Q: What surface of the DUF3806 domain-containing protein does this nanobody cover?

Target: MALHYLSAVRLLHRADEDKARALYADVIEALEQHCTDVGVDWCGNELNITVLLTTDGEQYVAIAGRESLPWHDDRSEIGGWKAVHIDNAHGQSKVIYDTTAAEGEPPGDMSLEPLAEEVGTYVNGWRAEHGG

Starting nanobody: EVQLAESGGGLVEPGGSLRLSCAASGRGFIFPVMGWGRQAPGKQRELVATISIMGIILYVDSVKGRFTISRDNAKNTVYLQMNSLKPEDTAVYYCNALARRLGGPLTLSWGQGTQVTVSS

This is the structural model for those sequences.
């Protein structure tokens, strides 16, 4: 029972991860041109693209839109890109990139290269300063 | 630390219904997969139903069409609606959750269990 059960639950989790990566593969690929440790994850049960800064997961960059990322391929509700450095070790956060538009306004700039360049520059600078 | 709180078990006549609930908690944890196992006296614990955070569901064949699993992601709560209950469904039902912190390892946690008895 325990071995079969563990295999089943891991398979379901893998299926979720594969779907989420596929939905945002273009964003992940753009970010990967500039920095490492890019992924997707459910931060507070909300889907984000993430760039891990520390191995314990206490610091990372979270990337979403106006709200968390949708779990489907219709991106109309994203409304731009917002990247935030989350520092749980010190209870702080810092917006490092934000093209999101207010609800009911035309969507903000959804271009991937400016997002990836700004996040990459920030992450690489942070890593150089903190040895990582 | 992860904690799982089950409720909803009890005694019911054959053909009846029960609804189990289980709330998962733990500072900094997410719960990518939640579900239910059961163990009848003298038998090994078996999978009943499991559901991922994105809504992928798996049932053991013996409960398909009779049991429905669902989850409320905002509350980290999983439910099992059990209809058309049979004496062979009698077991201790255990909530379970696959849990992790961001960037951390996956662990599978089990609740204390809740008794379901279907009297013939």
């Amino acid at each position: 029972m325990a071995l079969h059960y563990l295999s089943a639950v891991r398979l379901l989790h893998r299926a979720d991860e594969d779907k989420a990566r596929a939905l945002y593969a273009d964003v992940i690929e753009a970010l990967e041109q500039h920095c490492t440790d890019v992924g997707v994850d459910w931060c507070g049960n909300e889907l984000n693209i993430t760039v891990l800064l520390t191995t314990d997961g206490e610091q990372y960059v979270a990337i979403a839109g106006r709200e968390s990322l949708p779990w489907h391929d219709d991106r109309s509700e994203i409304g731009g890109w917002k990247a935030v450095h989350i520092d749980n070790a010190h209870g702080q956060s810092k917006v490092i990139y934000d093209t999101t538009a207010a609800e009911g306004e035309p969507p903000g700039d959804m271009s991937l290269e400016p997002l990836a360049e700004e996040v990459g520059t920030y992450v690489n600078g942070w890593r150089a300063e903190h040895g990582g | 630390e992860v904690q799982l709180a089950e409720s909803g078990g009890g005694l019911v006549e054959p053909g009846g219904s029960l609804r189990l609930s289980c709330a998962a908690s733990g500072r900094g944890f997410i719960f990518p997969v939640m579900g239910w196992g059961r163990q009848a006296p003298g038998k090994q614990r078996e999978l009943v139903a499991t559901i991922s955070i994105m809504g992928i569901i798996l049932y053991v064949d013996s409960v398909k069409g009779r049991f429905t699993i669902s989850r409320d992601n905002a509350k980290n709560t999983v439910y099992l609606q059990m209809n058309s209950l049979k004496p062979e469904d009698t077991a201790v039902y255990y909530c379970n959750a696959l849990a992790r912190r961001l960037g951390g390892p996956l662990t599978l946690s089990w609740g204390q269990g809740t008794q379901v008895t279907v009297s013939s």

A: It covers the target's helix from Tyr5 to Glu17 and the neighbouring strands and loops around Asp41, Trp42 and Tyr60. All structures and binding outcomes here are computed, not measured. Numbering is sequential along each chain, with no antibody scheme. Mutations are always in the nanobody, and each variant is built on and compared with the incumbent, the best design so far.

Q: In CDR3, Asn96 packs against and hydrogen-bonds to the target's Tyr5. What does Asn96→Arg do?

A: The variant is predicted to bind much more weakly. No reliable pose emerges, perhaps because the long, charged arginine cannot fit beside the ring.

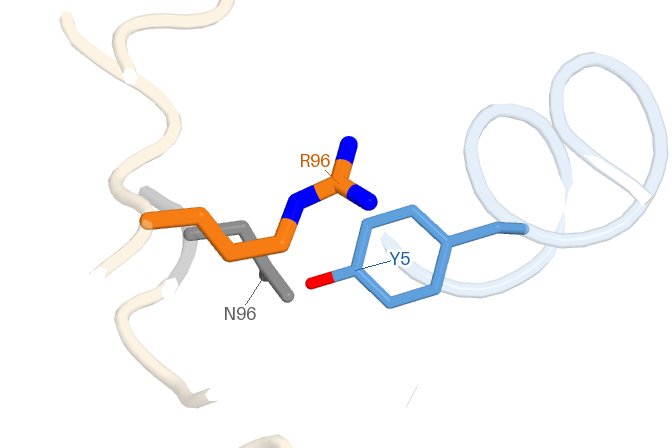
Asn96→Arg beside Tyr5, with the old side chain gray, the new one orange and the target blue. Only one of the repeated predictions is pictured each time, with dashes for its possible hydrogen bonds; the text counts only contacts that most of the models share.

Q: Pro32 in CDR1 rests on the target's His13. What about Pro32→Ala?

A: Tighter binding is predicted, making this the incumbent. Alanine keeps that contact, and the nanobody's Arg100 gains a salt bridge to the target's Glu17. Removing proline's ring may let the loop settle differently.

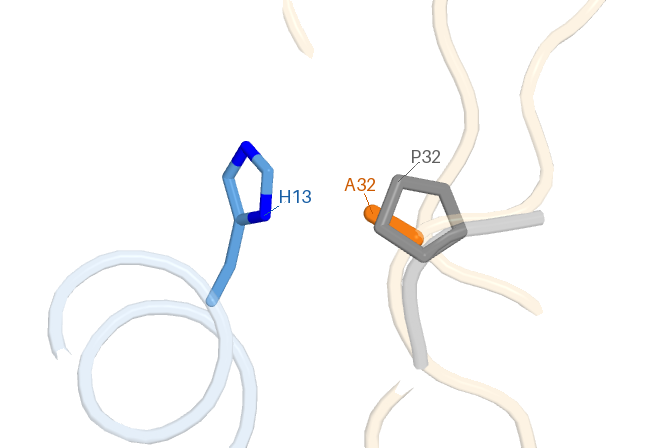
Pro32→Ala beside the target's His13.

Q: Ile30 touches the target's Trp42, and Leu108 its Tyr5 and Leu6. How does Ile30→Thr/Leu108→Phe fare?

A: It is predicted to bind more tightly and takes over. Threonine hydrogen-bonds to the target's backbone at Trp42 and Gly44, while phenylalanine extends the packing to Val9. Either could account for the gain.

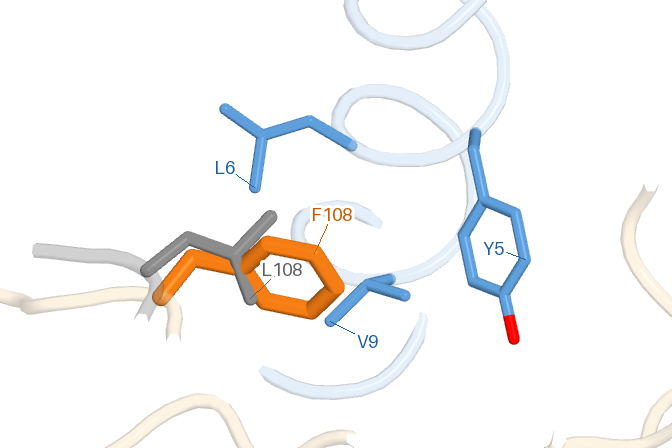
Leu108→Phe with the target's Tyr5, Leu6 and Val9.

Q: And Ala32→Pro, where alanine now meets the target's His13?

A: This reversal is predicted to bind more weakly. Proline still touches His13, but the nanobody's Thr30 loses its hydrogen bonds, suggesting that the ring constrains CDR1 unhelpfully.

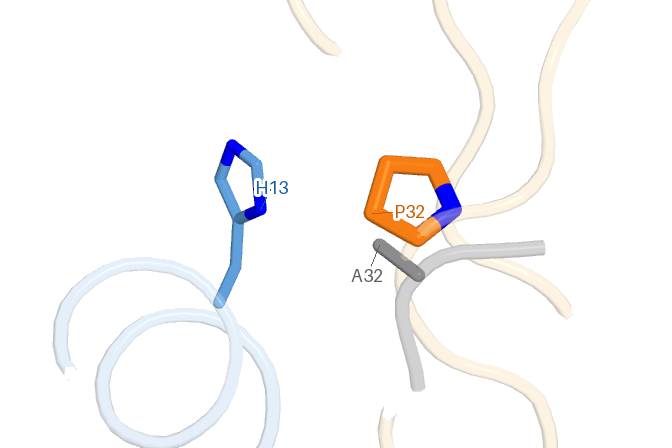
Ala32→Pro next to the target's His13.

Q: Leu58 in CDR2 only grazes the target's Ala8 and Leu12. Does Leu58→Ile matter?

A: Predicted binding is about the same, so the incumbent stays. Isoleucine packs against Leu12, apparently too small a change to tell.

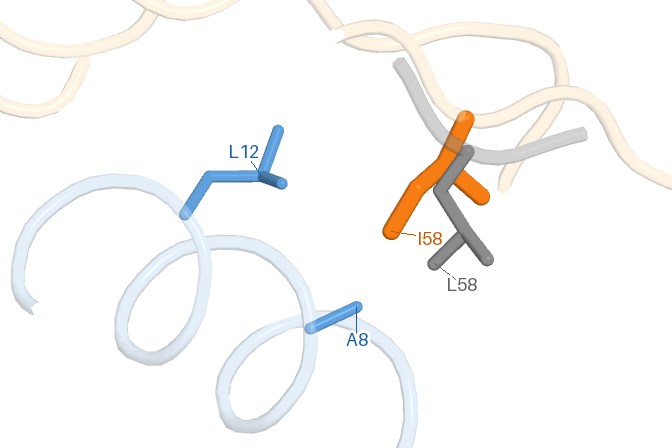
Leu58→Ile near the target's Ala8 and Leu12.

Q: Ser52 touches the target's Leu12 and hydrogen-bonds to Asp16. Met54 meets Asp16, Lys19, Trp42 and Trp71, while Gly103 skims Leu52, Thr55 and Gly57. What of Ser52→Phe/Met54→Asn/Gly103→Leu?

A: The prediction is much weaker binding, in a different pose. Phenylalanine lands on the target's Tyr5 and Ala8, asparagine hardly engages, and leucine lies by Ala62, Ala64, Lys82 and Val84. Replacing the small serine may disrupt the fit at Asp16, though the effects cannot be separated.

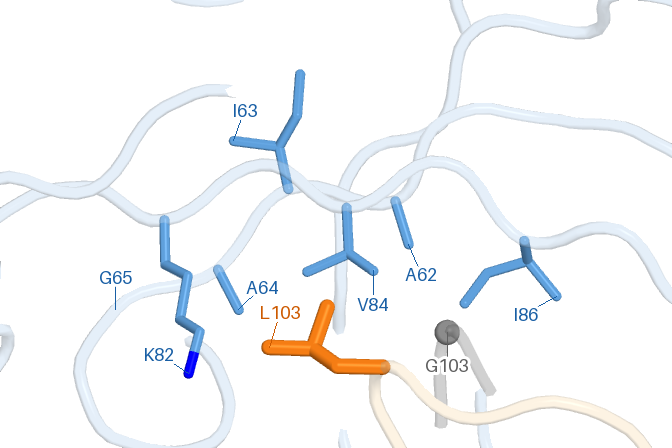
Gly103→Leu near the target's Ala62, Ala64, Lys82 and Val84, with the old binder overlaid on the new pose.

Q: Ile56 lies against the target's Leu12 and Ala15. What happens with Ile56→Phe?

A: It is predicted to bind much more weakly. Phenylalanine keeps Ala15 but loses Leu12, and the pose shifts, costing the nanobody's Thr30 its hydrogen bonds. The ring probably fits this stretch of helix poorly.

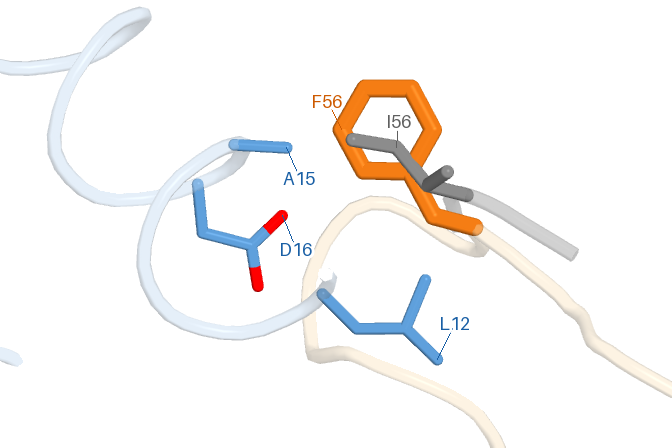
Ile56→Phe with the target's Leu12, Ala15 and Asp16.

Q: Ile53 contacts the target's Asp16, Trp42 and Trp71; Leu102 its Asp41, Leu52 and Tyr60; and Phe108 its Tyr5, Leu6 and Val9. How about Ile53→Val/Leu102→Ile/Phe108→Tyr?

A: Modelled binding is much weaker. Valine and tyrosine keep the old partners, but isoleucine trades the target's Leu52 for Cys43, and the nanobody's Thr30 loses its hydrogen bonds. These modest changes do not clearly explain so large a drop.

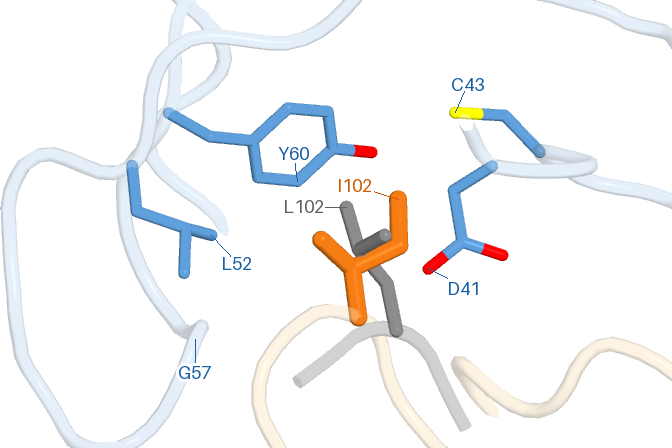
Leu102→Ile among the target's Asp41, Cys43, Leu52 and Tyr60.

Q: Met54 spans the target's Asp16, Lys19, Trp42 and Trp71, Ile56 covers Leu12 and Ala15, and Leu58 brushes Ala8 and Leu12. What does Met54→Gly/Ile56→Leu/Leu58→Ile give?

A: A new incumbent, predicted to bind more tightly. Glycine's backbone hydrogen-bonds to the target's Asp16 and Trp71, leucine keeps Leu12 and Ala15, and isoleucine packs on Ala8 and Leu12. The nanobody's Arg101 also forms a salt bridge with the target's Glu58. Shedding methionine may let CDR2 sit closer, but no mutation can be credited alone.

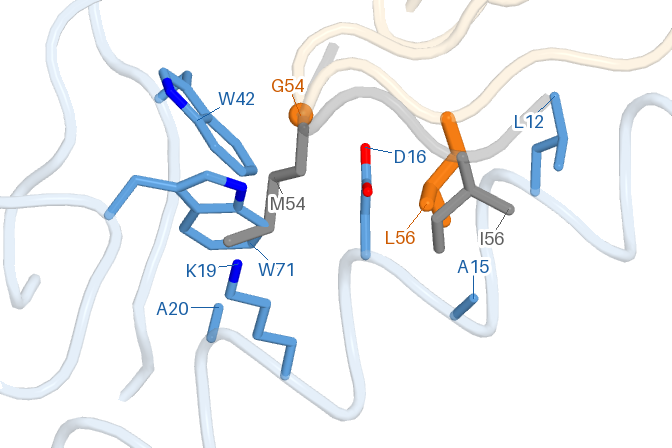
Met54→Gly/Ile56→Leu with the target's Leu12, Ala15, Asp16 and Trp71.

Q: Leu56 sits on the target's Leu12 and Ala15, and Gly103 just reaches its Leu52 and Thr55. And Leu56→Phe/Gly103→Arg?

A: It is predicted to bind about as tightly, and is not kept. Phenylalanine leaves Leu12 for the target's Asp16 and Lys19. Arginine forms a salt bridge with Asp41 and hydrogen-bonds to Asp37 and Thr50, possibly offsetting a cost from the ring.

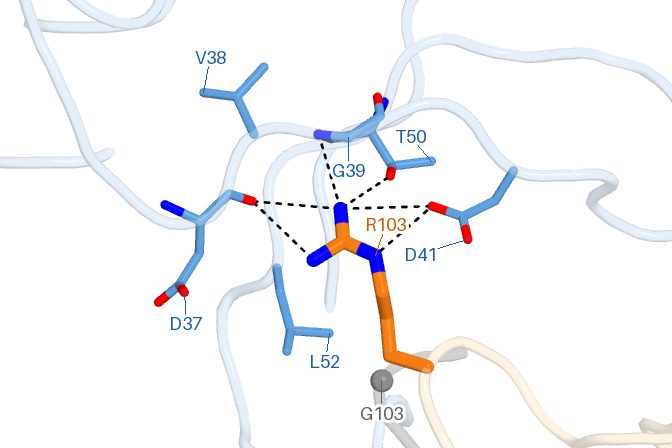
Gly103→Arg with the target's Asp37, Asp41, Thr50 and Leu52.

Q: With Leu56 on that same helix patch and Leu102 on the target's Asp41, Leu52 and Tyr60, what follows from Leu56→Tyr/Leu102→Tyr?

A: Weaker binding is predicted. The nanobody's Tyr102 adds a hydrogen bond to the target's Thr50, but its Tyr56 gives up Leu12, and its Arg100 parts from Glu17. Those losses may outweigh the new bond.

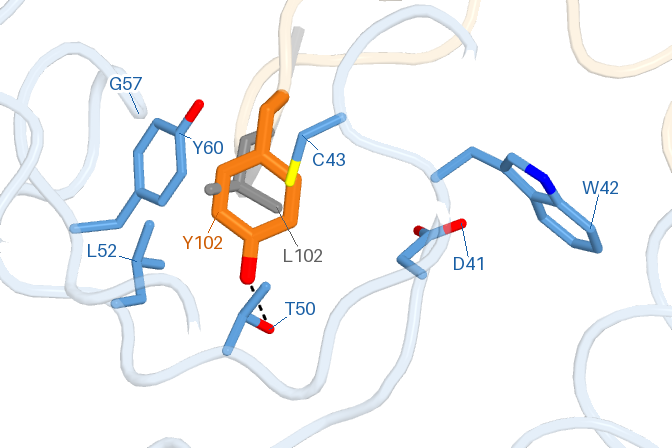
Leu102→Tyr with the target's Asp41, Thr50, Leu52 and Tyr60.

Q: Ser52 meets the target's Leu12 and Asp16, and Leu102 its Asp41, Leu52 and Tyr60. How does Ser52→Thr/Leu102→Trp compare?

A: It is predicted to bind much more weakly. Threonine preserves the Asp16 hydrogen bond, but tryptophan abandons Asp41 and Leu52 for the target's Cys43 and Asn88, and CDR2 loses some helix packing. Extra bulk at either position could be responsible.

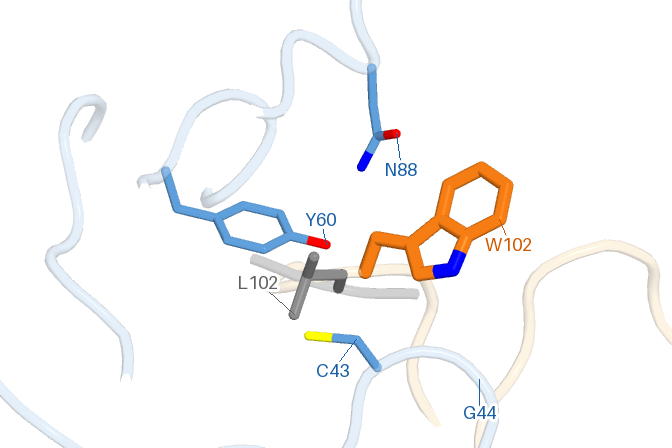
Leu102→Trp near the target's Cys43, Tyr60 and Asn88, with the old binder overlaid on the new pose.

Q: Ile53 now touches the target's Trp42 and Asn45, and Leu56 its Leu12 and Ala15. What about Ile53→Leu/Leu56→Phe?

A: Predicted binding falls steeply. Leucine adds contacts with the target's Asp16 and Trp71, yet the nanobody's Gly54 loses its bond to Trp71, and phenylalanine again misses Leu12. That fits a cost for rings at 56, though leucine may contribute.

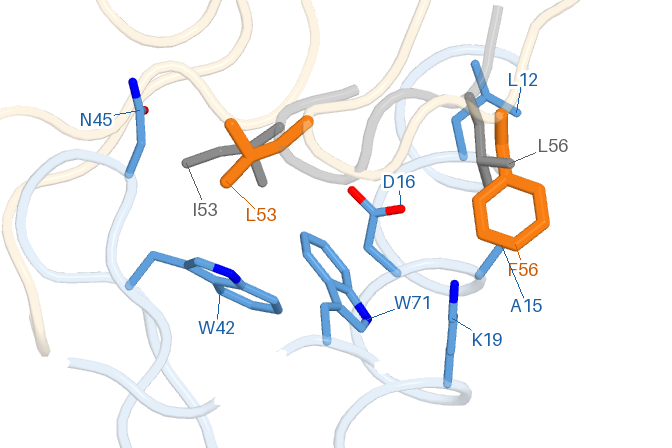
Ile53→Leu/Leu56→Phe with the target's Leu12, Ala15, Trp42 and Trp71.

Q: Thr30 hydrogen-bonds to the target's Trp42, Gly54 to Asp16 and Trp71, and Phe108 covers Tyr5, Leu6 and Val9. What does Thr30→Ile/Gly54→Leu/Phe108→Leu do?

A: This variant is predicted to bind much more weakly. The nanobody's Ile30 and Leu54 pack against the target but forfeit the hydrogen bonds to Trp42 and Trp71, and its Leu108 falls short of Val9. The losses plausibly add up.

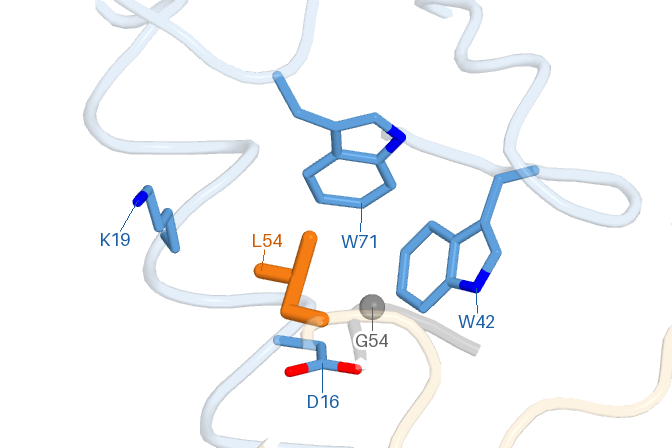
Gly54→Leu among the target's Asp16, Lys19, Trp42 and Trp71.

Q: And Leu102→Gly, at the contact with the target's Asp41, Leu52 and Tyr60?

A: It is predicted to bind more weakly. Glycine makes only glancing contact, suggesting that leucine's packing matters.

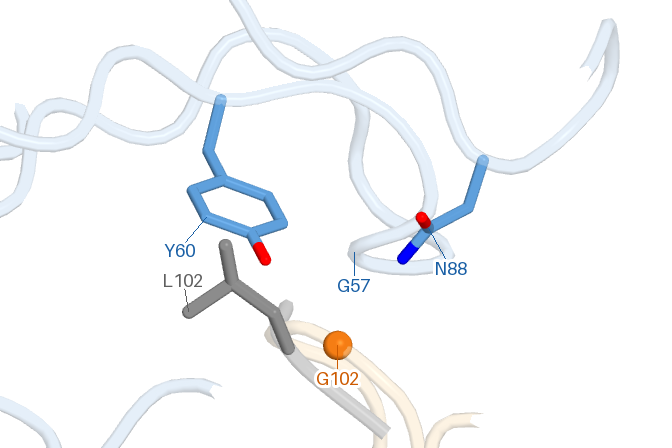
Leu102→Gly near the target's Gly57, Tyr60 and Asn88, with the old binder overlaid on the new pose.

Q: Which design is best overall?

A: The one carrying Ile30→Thr/Pro32→Ala/Met54→Gly/Ile56→Leu/Leu58→Ile/Leu108→Phe. It is predicted to bind much more tightly than the start, with a confidently modelled interface.

Final nanobody: EVQLAESGGGLVEPGGSLRLSCAASGRGFTFAVMGWGRQAPGKQRELVATISIGGLIIYVDSVKGRFTISRDNAKNTVYLQMNSLKPEDTAVYYCNALARRLGGPLTFSWGQGTQVTVSS

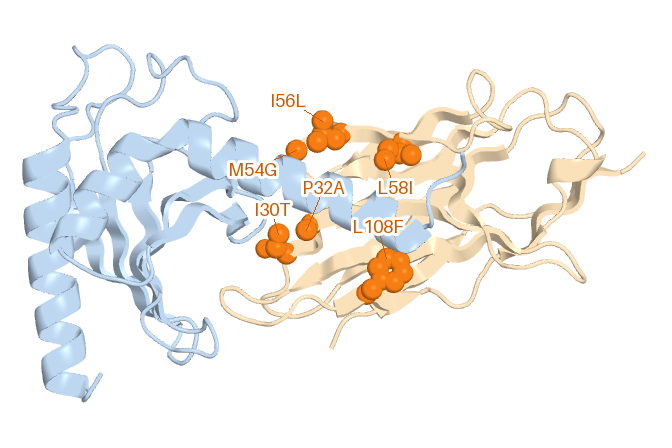
The final complex, with the target pale blue, the binder pale orange and side chains that differ from the start as orange spheres.

Q: What does this target want from a binder?

A: The predictions favor hydrophobic cover along its helix: the nanobody's Phe108 over the target's Tyr5, Leu6 and Val9, and aliphatic side chains at 56 and 58 against Leu12. They favor small residues that hydrogen-bond, with Asn96 at the target's Tyr5, Thr30 at Trp42, and Ser52 and Gly54 at Asp16, although several changed only in combination. The nanobody's Leu102 suits the patch by the target's Leu52 and Tyr60, and its arginines at 100 and 101 meet nearby acidic residues. The predictions argue against arginine at 96, proline at 32, rings at 56 and glycine at 102, and more tentatively against extra bulk at 52 or 102.